Scientist: The target is an AsnC family transcriptional regulator from Alphaproteobacteria.

Target sequence: MNANSMLDDIDRRLIEALQDDARLSYRALGRRIGLSQPAVADRVRRLEEAGVVKGYRARVDRGSAGLPITAFLRVTCAGDRFQAIQRLARELPAVLECHHISGEACFMVKVAEASLAGLERTVERFREHGETVSSVVLSSVVEDKPPSLQ

Starting minibinder: SEEAARRGQALVDRAAPNFYAFLYALFGGASDEEVRRRLQQFIAAAEEMLSASSDESLRRQVKFLARVARQQIRAAGFPASPDEMDRLRSM

Colleague: All the structures and binding effects here are computed, not measured.

Scientist: What happens on changing the binder's valine 68 to threonine, in helix 3?

Colleague: Predicted affinity decreases. Either side chain only grazes the target's Ser134, but the binder's Gln71 loses its hydrogen bonds to the backbone of target Thr132 and Ser134. A polar hydroxyl here may disturb that neighboring arrangement. We keep valine.

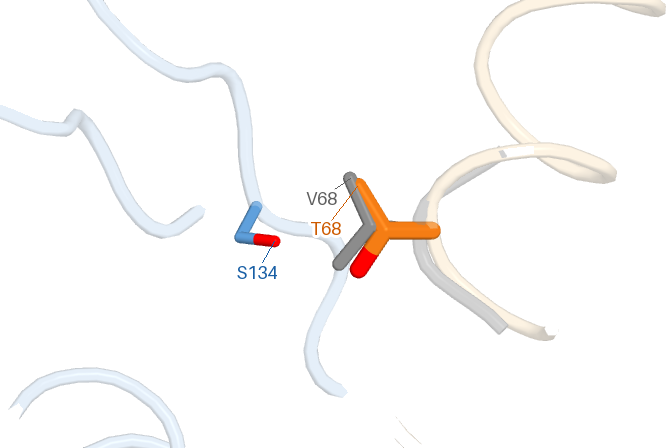
Valine 68 to threonine beside target Ser134, with the old side chain gray, the new one orange and target residues blue. Only one of the repeated predictions is pictured each time, with dashes for its possible hydrogen bonds; the text goes by what most predictions agree on, which may be fewer bonds.

Scientist: And glutamine 71 to leucine, in the same helix?

Colleague: That is a large predicted loss, and the mutant has no reliable docked position. Gln71 rests against target Val133 while its amide bonds to the backbone on either side. Leucine cannot make those bonds, which probably help align the binder along this strand. Glutamine stays.

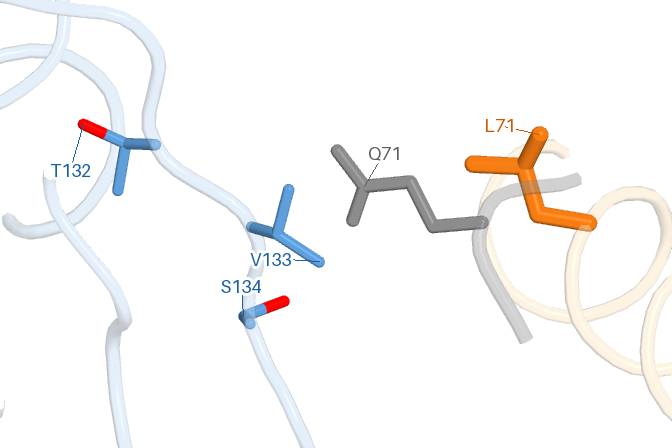
Glutamine 71 to leucine, with target Thr132, Val133 and Ser134.

Scientist: Suppose we combine leucine 23 to tryptophan, tyrosine 24 to arginine and phenylalanine 64 to lysine.

Colleague: The combination is predicted to destabilize the complex severely, leaving its arrangement uncertain, so we drop it. Originally, Leu23 and Tyr24 in helix 1 contact target Leu138, and Tyr24 also bonds to its backbone. Phe64 in helix 3 lies against target Leu119, Glu120 and Val123. Lysine may suit that largely nonpolar patch poorly, but no mutation can be blamed individually.

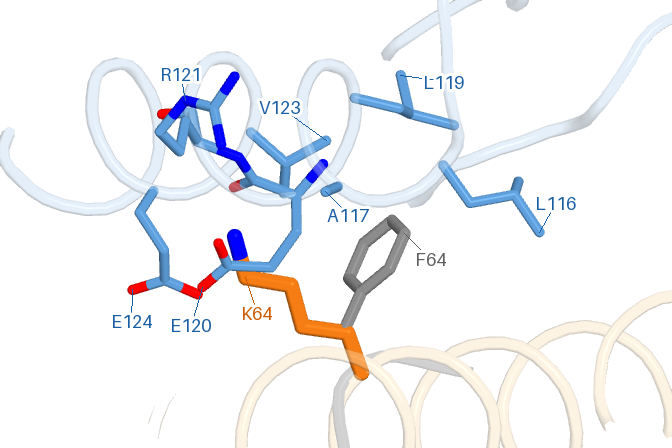
Phenylalanine 64 to lysine, laid onto the earlier design's pose, with target Leu116, Leu119, Glu120, Val123 and neighbors.

Scientist: What about leucine 23 to lysine, arginine 60 to methionine and leucine 65 to methionine?

Colleague: Predicted affinity decreases sharply, with no trustworthy placement of the binder. Leu23 loses its nonpolar character beside target Leu138. In helix 3, the mutations replace Arg60, which brushes target Glu120, and Leu65, which meets target Leu116. A charge next to Leu138 is a plausible cost, though it isn't isolated. The starting design remains the best so far.

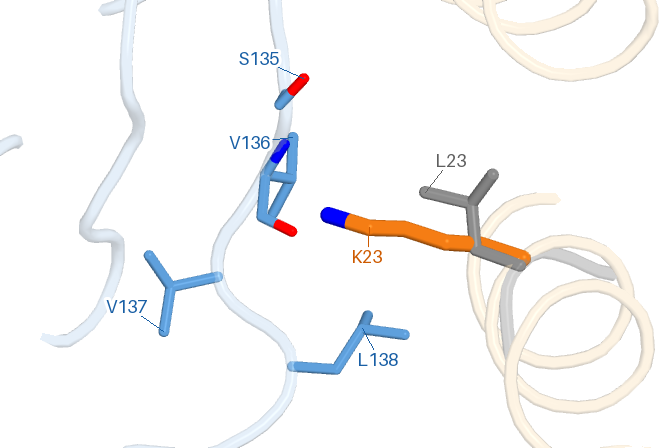
Leucine 23 to lysine, laid onto the earlier design's pose, with target Ser135 through Leu138.

Scientist: How does phenylalanine 19 to leucine fare, in helix 1?

Colleague: The modelled interface deteriorates, so we retain phenylalanine. Neither residue touches the target consistently, and the contacts don't explain the result.

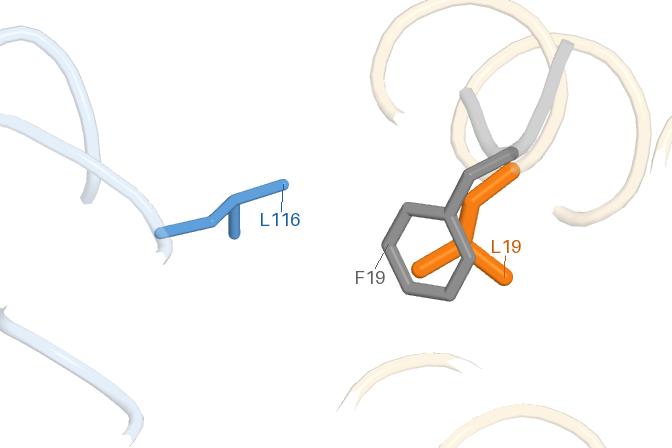
Phenylalanine 19 to leucine, with target Leu116.

Scientist: And alanine 75 to leucine, in helix 3?

Colleague: That gives a predicted gain. Alanine makes no lasting contact, whereas leucine reaches the target's Arg74, on a strand. Arginine has a hydrocarbon stem beneath its charged tip, which may offer leucine a useful surface. This mutant becomes the best design so far.

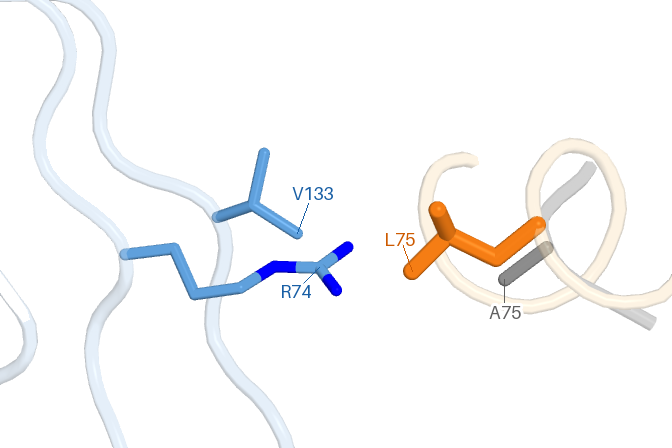
Alanine 75 to leucine, with target Arg74 and Val133.

Scientist: From there, what about tyrosine 20 to glutamate, tyrosine 24 to phenylalanine and leucine 75 to alanine?

Colleague: There is a large predicted loss, and no dependable model of the complex. Reverting Leu75 gives up the residue that reaches target Arg74. Glutamate puts a charge where Tyr20, in helix 1, covers target Leu116 and Val136. Phenylalanine lacks the hydroxyl that Tyr24 can offer the backbone of target Leu138. Each could contribute, and none is kept.

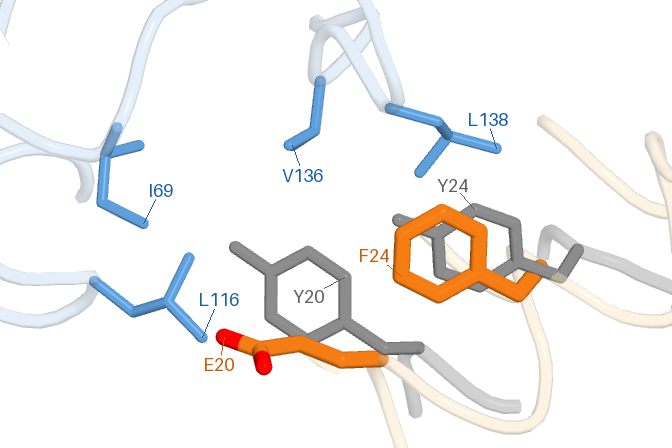
Tyrosine 20 to glutamate and tyrosine 24 to phenylalanine, with target Ile69, Leu116, Val136 and Leu138.

Scientist: What does tyrosine 20 to leucine do alone?

Colleague: It is predicted to destabilize the complex. Leucine still meets target Leu116 but no longer Val136. Elsewhere in the binder, Phe19 picks up Leu116 and Leu23 picks up Val136, while Gln61 loses Leu116. That reshuffling apparently cannot replace the ring's reach, so Tyr20 stays.

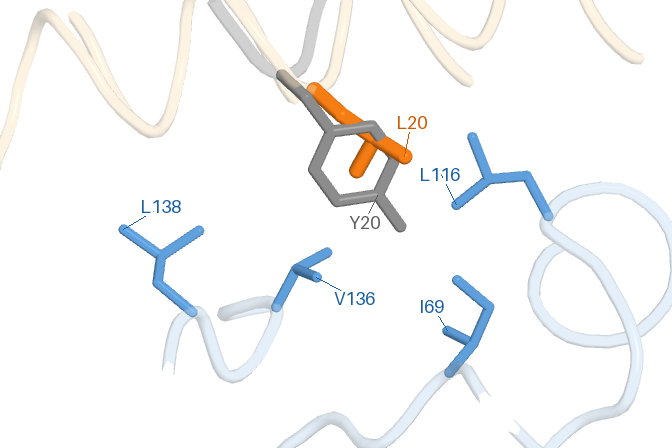
Tyrosine 20 to leucine, with target Ile69, Leu116, Val136 and Leu138.

Scientist: Take phenylalanine 27 to leucine, arginine 67 to glutamate and leucine 75 to phenylalanine.

Colleague: Predicted affinity decreases greatly, and the binder's position becomes unclear. Beforehand, Phe27 in helix 1 skims target Leu138 and Leu75 touches target Arg74. Arg67 in helix 3 forms a salt bridge with target Glu124 while lying against the similarly charged target Arg127. Reversing its charge may be costly, but the other mutations confound that reading. We discard the set.

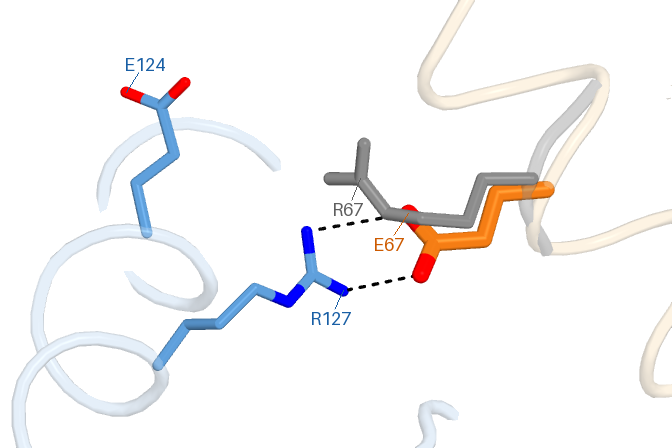
Arginine 67 to glutamate, with target Glu124 and Arg127.

Scientist: What about proline 17 to glutamate, in helix 1?

Colleague: The modelled interface improves. Neither residue has a persistent target contact, and the binder's Tyr20 even loses touch with target Leu116, so the contacts don't account for it. Proline lacks the backbone hydrogen that helices use for bonding, and replacing it may steady the helix. Glu17 joins Leu75 in the best design so far.

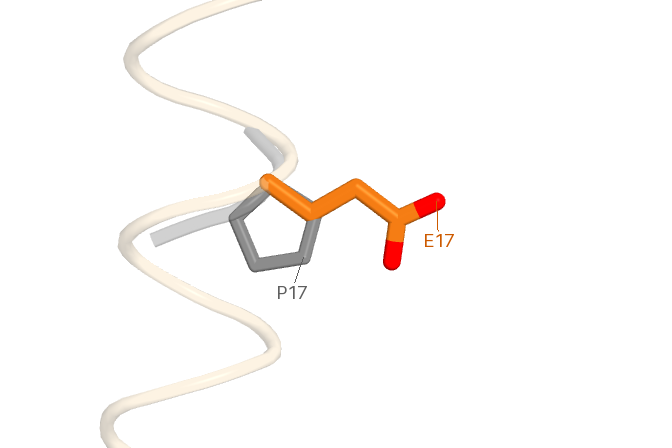
Proline 17 to glutamate, with no target residue near enough to draw.

Scientist: In that helix again, how about arginine 14 to valine, tyrosine 24 to arginine and phenylalanine 27 to arginine?

Colleague: Together they are predicted to stabilize the complex, and we carry them all forward. Position 14 makes no regular target contact either way. Arg24 preserves tyrosine's packing and backbone hydrogen bond with target Leu138, and Arg27 brushes that residue as phenylalanine does. With such similar contacts, the source of the gain is unclear. It does suggest that Arg24 was not, by itself, the problem in the earlier mutant containing it.

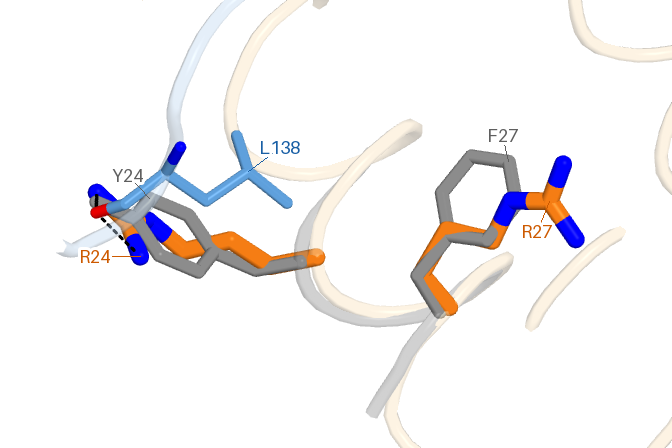
Tyrosine 24 to arginine and phenylalanine 27 to arginine, with target Leu138.

Scientist: And arginine 24 to glutamate, arginine 60 to leucine and arginine 67 to glutamate?

Colleague: The modelled interface deteriorates badly. Glu24 still touches target Leu138 but, unable to donate a hydrogen bond, loses the link to its backbone. Leu60 only grazes target Glu120, where Arg60 sits firmly against it. Glu67 swaps partners, forming a salt bridge with target Arg127 while facing the like charge of Glu124. The new bridge doesn't rescue the combination, though the shares of the loss are unknown. The arginines stay.

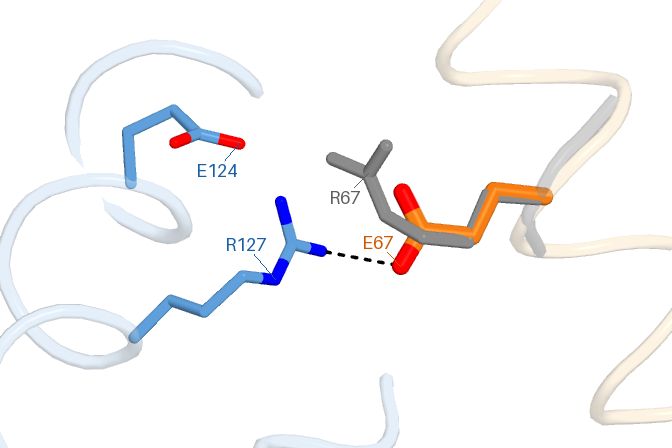
Arginine 67 to glutamate, with target Glu124 and Arg127.

Scientist: What does glutamate 47 to arginine do, in helix 2?

Colleague: Predicted affinity is essentially unchanged. Neither side chain engages the target steadily, which probably explains why reversing the charge matters so little. We leave Glu47.

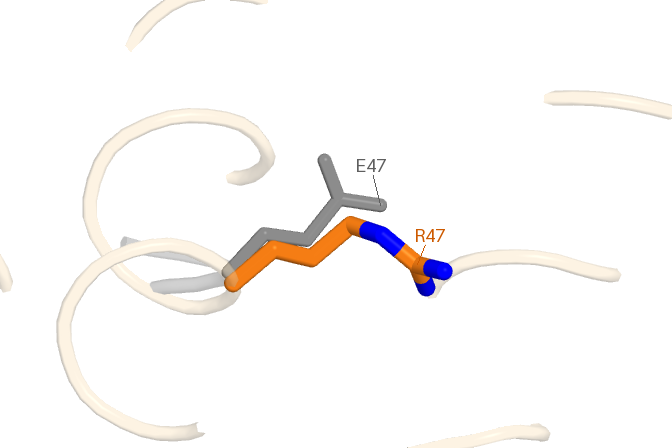
Glutamate 47 to arginine, with no target residue close enough to show.

Scientist: And valine 68 to isoleucine?

Colleague: There is no clear predicted gain or loss. Val68 by now sits against target Ser134, and isoleucine does likewise. Given the threonine result, nonpolar character seems to matter more here than a little extra bulk. Valine is retained.

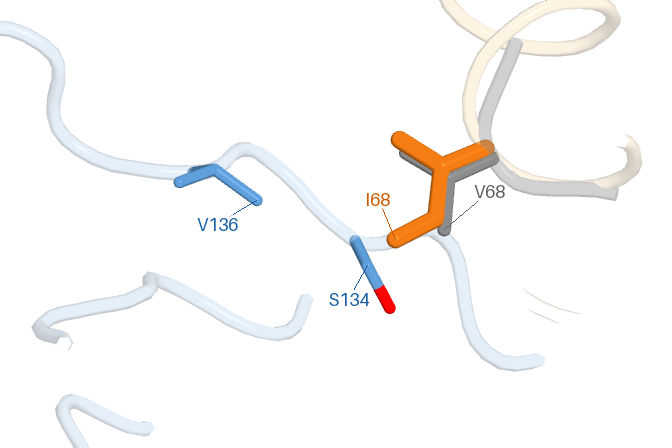
Valine 68 to isoleucine, with target Ser134 and Val136.

Scientist: How about valine 35 to isoleucine, in helix 2?

Colleague: The modelled interface holds about level. This is a conservative swap with no stable target contact before or after, and it isn't adopted.

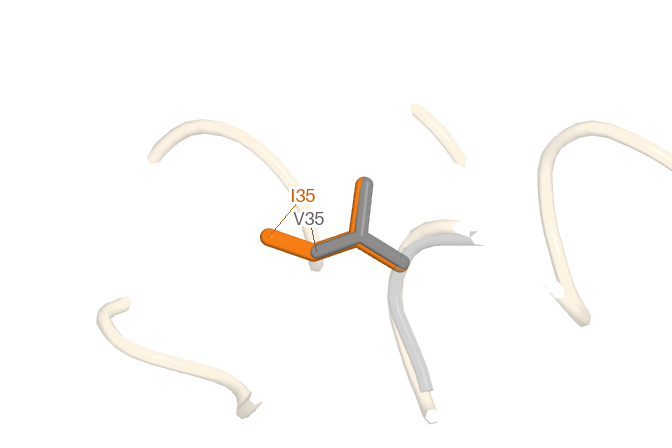
Valine 35 to isoleucine, with no target residue within drawing range.

Scientist: What happens with leucine 23 to valine?

Colleague: Predicted affinity stays about the same. Valine maintains the contact with target Leu138, while the binder's Phe19 gains target Val136 and its Gln61 gains target Leu116. A smaller nonpolar residue seems adequate, but the added contacts bring no evident benefit, so we keep leucine.

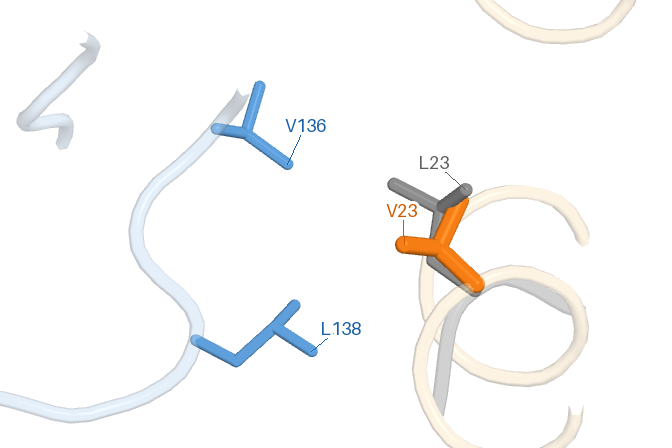
Leucine 23 to valine, with target Val136 and Leu138.

Scientist: Consider alanine 16 to leucine, phenylalanine 64 to methionine and glutamine 72 to histidine.

Colleague: That mutant shows a large predicted loss. Leu16 in helix 1 presses on target Leu116, which alanine only skims. Met64 keeps phenylalanine's partners and adds Leu116. His72 in helix 3 retains glutamine's bond to the backbone of target Ser134, but touches Ser135 without glutamine's hydrogen bond to it.

Elsewhere, the binder's Arg60 gains a salt bridge with target Glu120 and its Gln61 reaches Leu116, yet Gln71 loses its bond to the Ser134 backbone. Extra packing may shift the binder against the strand, though no mutation is singled out. We keep none.

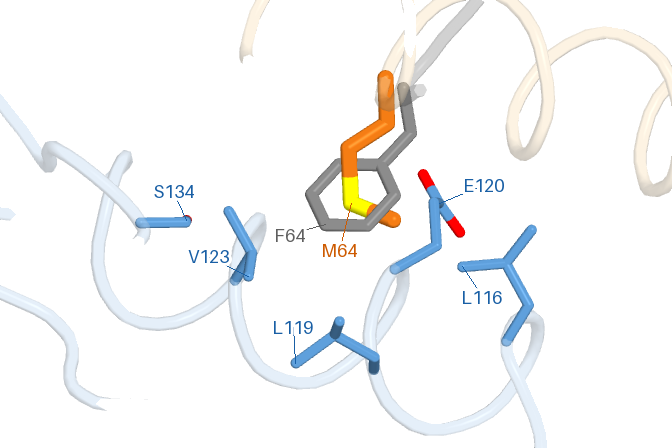
Phenylalanine 64 to methionine, with target Leu116, Leu119, Glu120, Val123 and Ser134.

Scientist: And serine 54 to aspartate, glutamine 72 to serine and alanine 80 to valine?

Colleague: Predicted affinity hardly moves, so these are left out. Positions 54 and 80 lie in loops, without sustained target contact before or after. The shorter Ser72 gives up glutamine's bonds to target Ser134 and Ser135, while the binder's Phe19 gains target Val136. Those bonds appear dispensable, unless the other changes compensate.

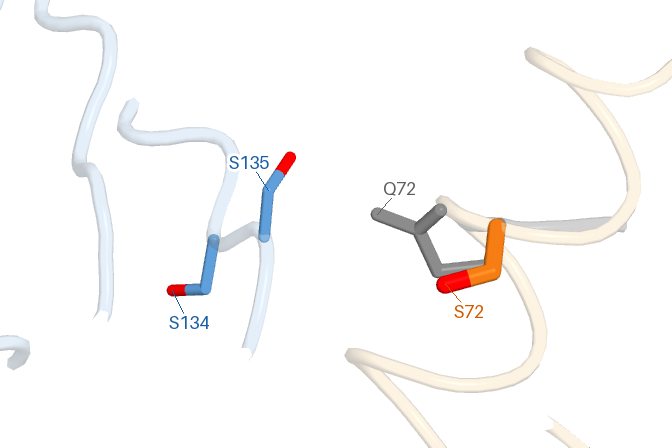
Glutamine 72 to serine, with target Ser134 and Ser135.

Scientist: Which design comes out best overall?

Colleague: The one carrying arginine 14 to valine, proline 17 to glutamate, tyrosine 24 to arginine, phenylalanine 27 to arginine and alanine 75 to leucine. It shows a large predicted gain over the start, and its interface is modelled with confidence, although the contact between Leu75 and target Arg74 is no longer a steady feature.

Its sequence is: SEEAARRGQALVDVAAENFYAFLRALRGGASDEEVRRRLQQFIAAAEEMLSASSDESLRRQVKFLARVARQQIRLAGFPASPDEMDRLRSM

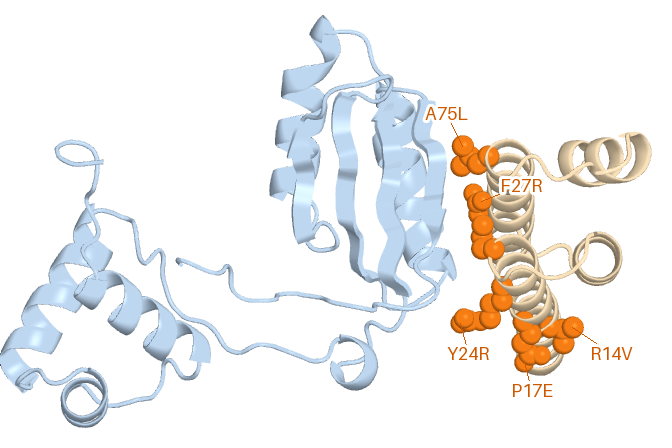
The final complex, with the target pale blue, the binder pale orange and side chains that differ from the start as orange spheres.

Scientist: So what does this target want from a binder?

Colleague: On binder helix 3, the predictions favor glutamine at 71, bonding to the backbone of target Thr132 and Ser134, supported by valine or isoleucine at 68. They prefer leucine to alanine at 75 and appear more relaxed about 72. Phe64 and Leu65 cover the nonpolar face of the target's helix, and Arg67 pairs with its Glu124, though these were only changed in combinations.

On helix 1, they favor tyrosine at 20 against target Val136, phenylalanine at 19 and glutamate over proline at 17. Target Leu138 seems suited by leucine or valine at 23 and a long hydrogen bond donor, such as arginine, at 24.

The predictions argue against leucine at 19, 20 or 71 and threonine at 68. More tentatively, they disfavor charges at 20, 23 or 64, glutamate at 24 or 67, and added packing that comes at the expense of Gln71's bonds to the target's backbone.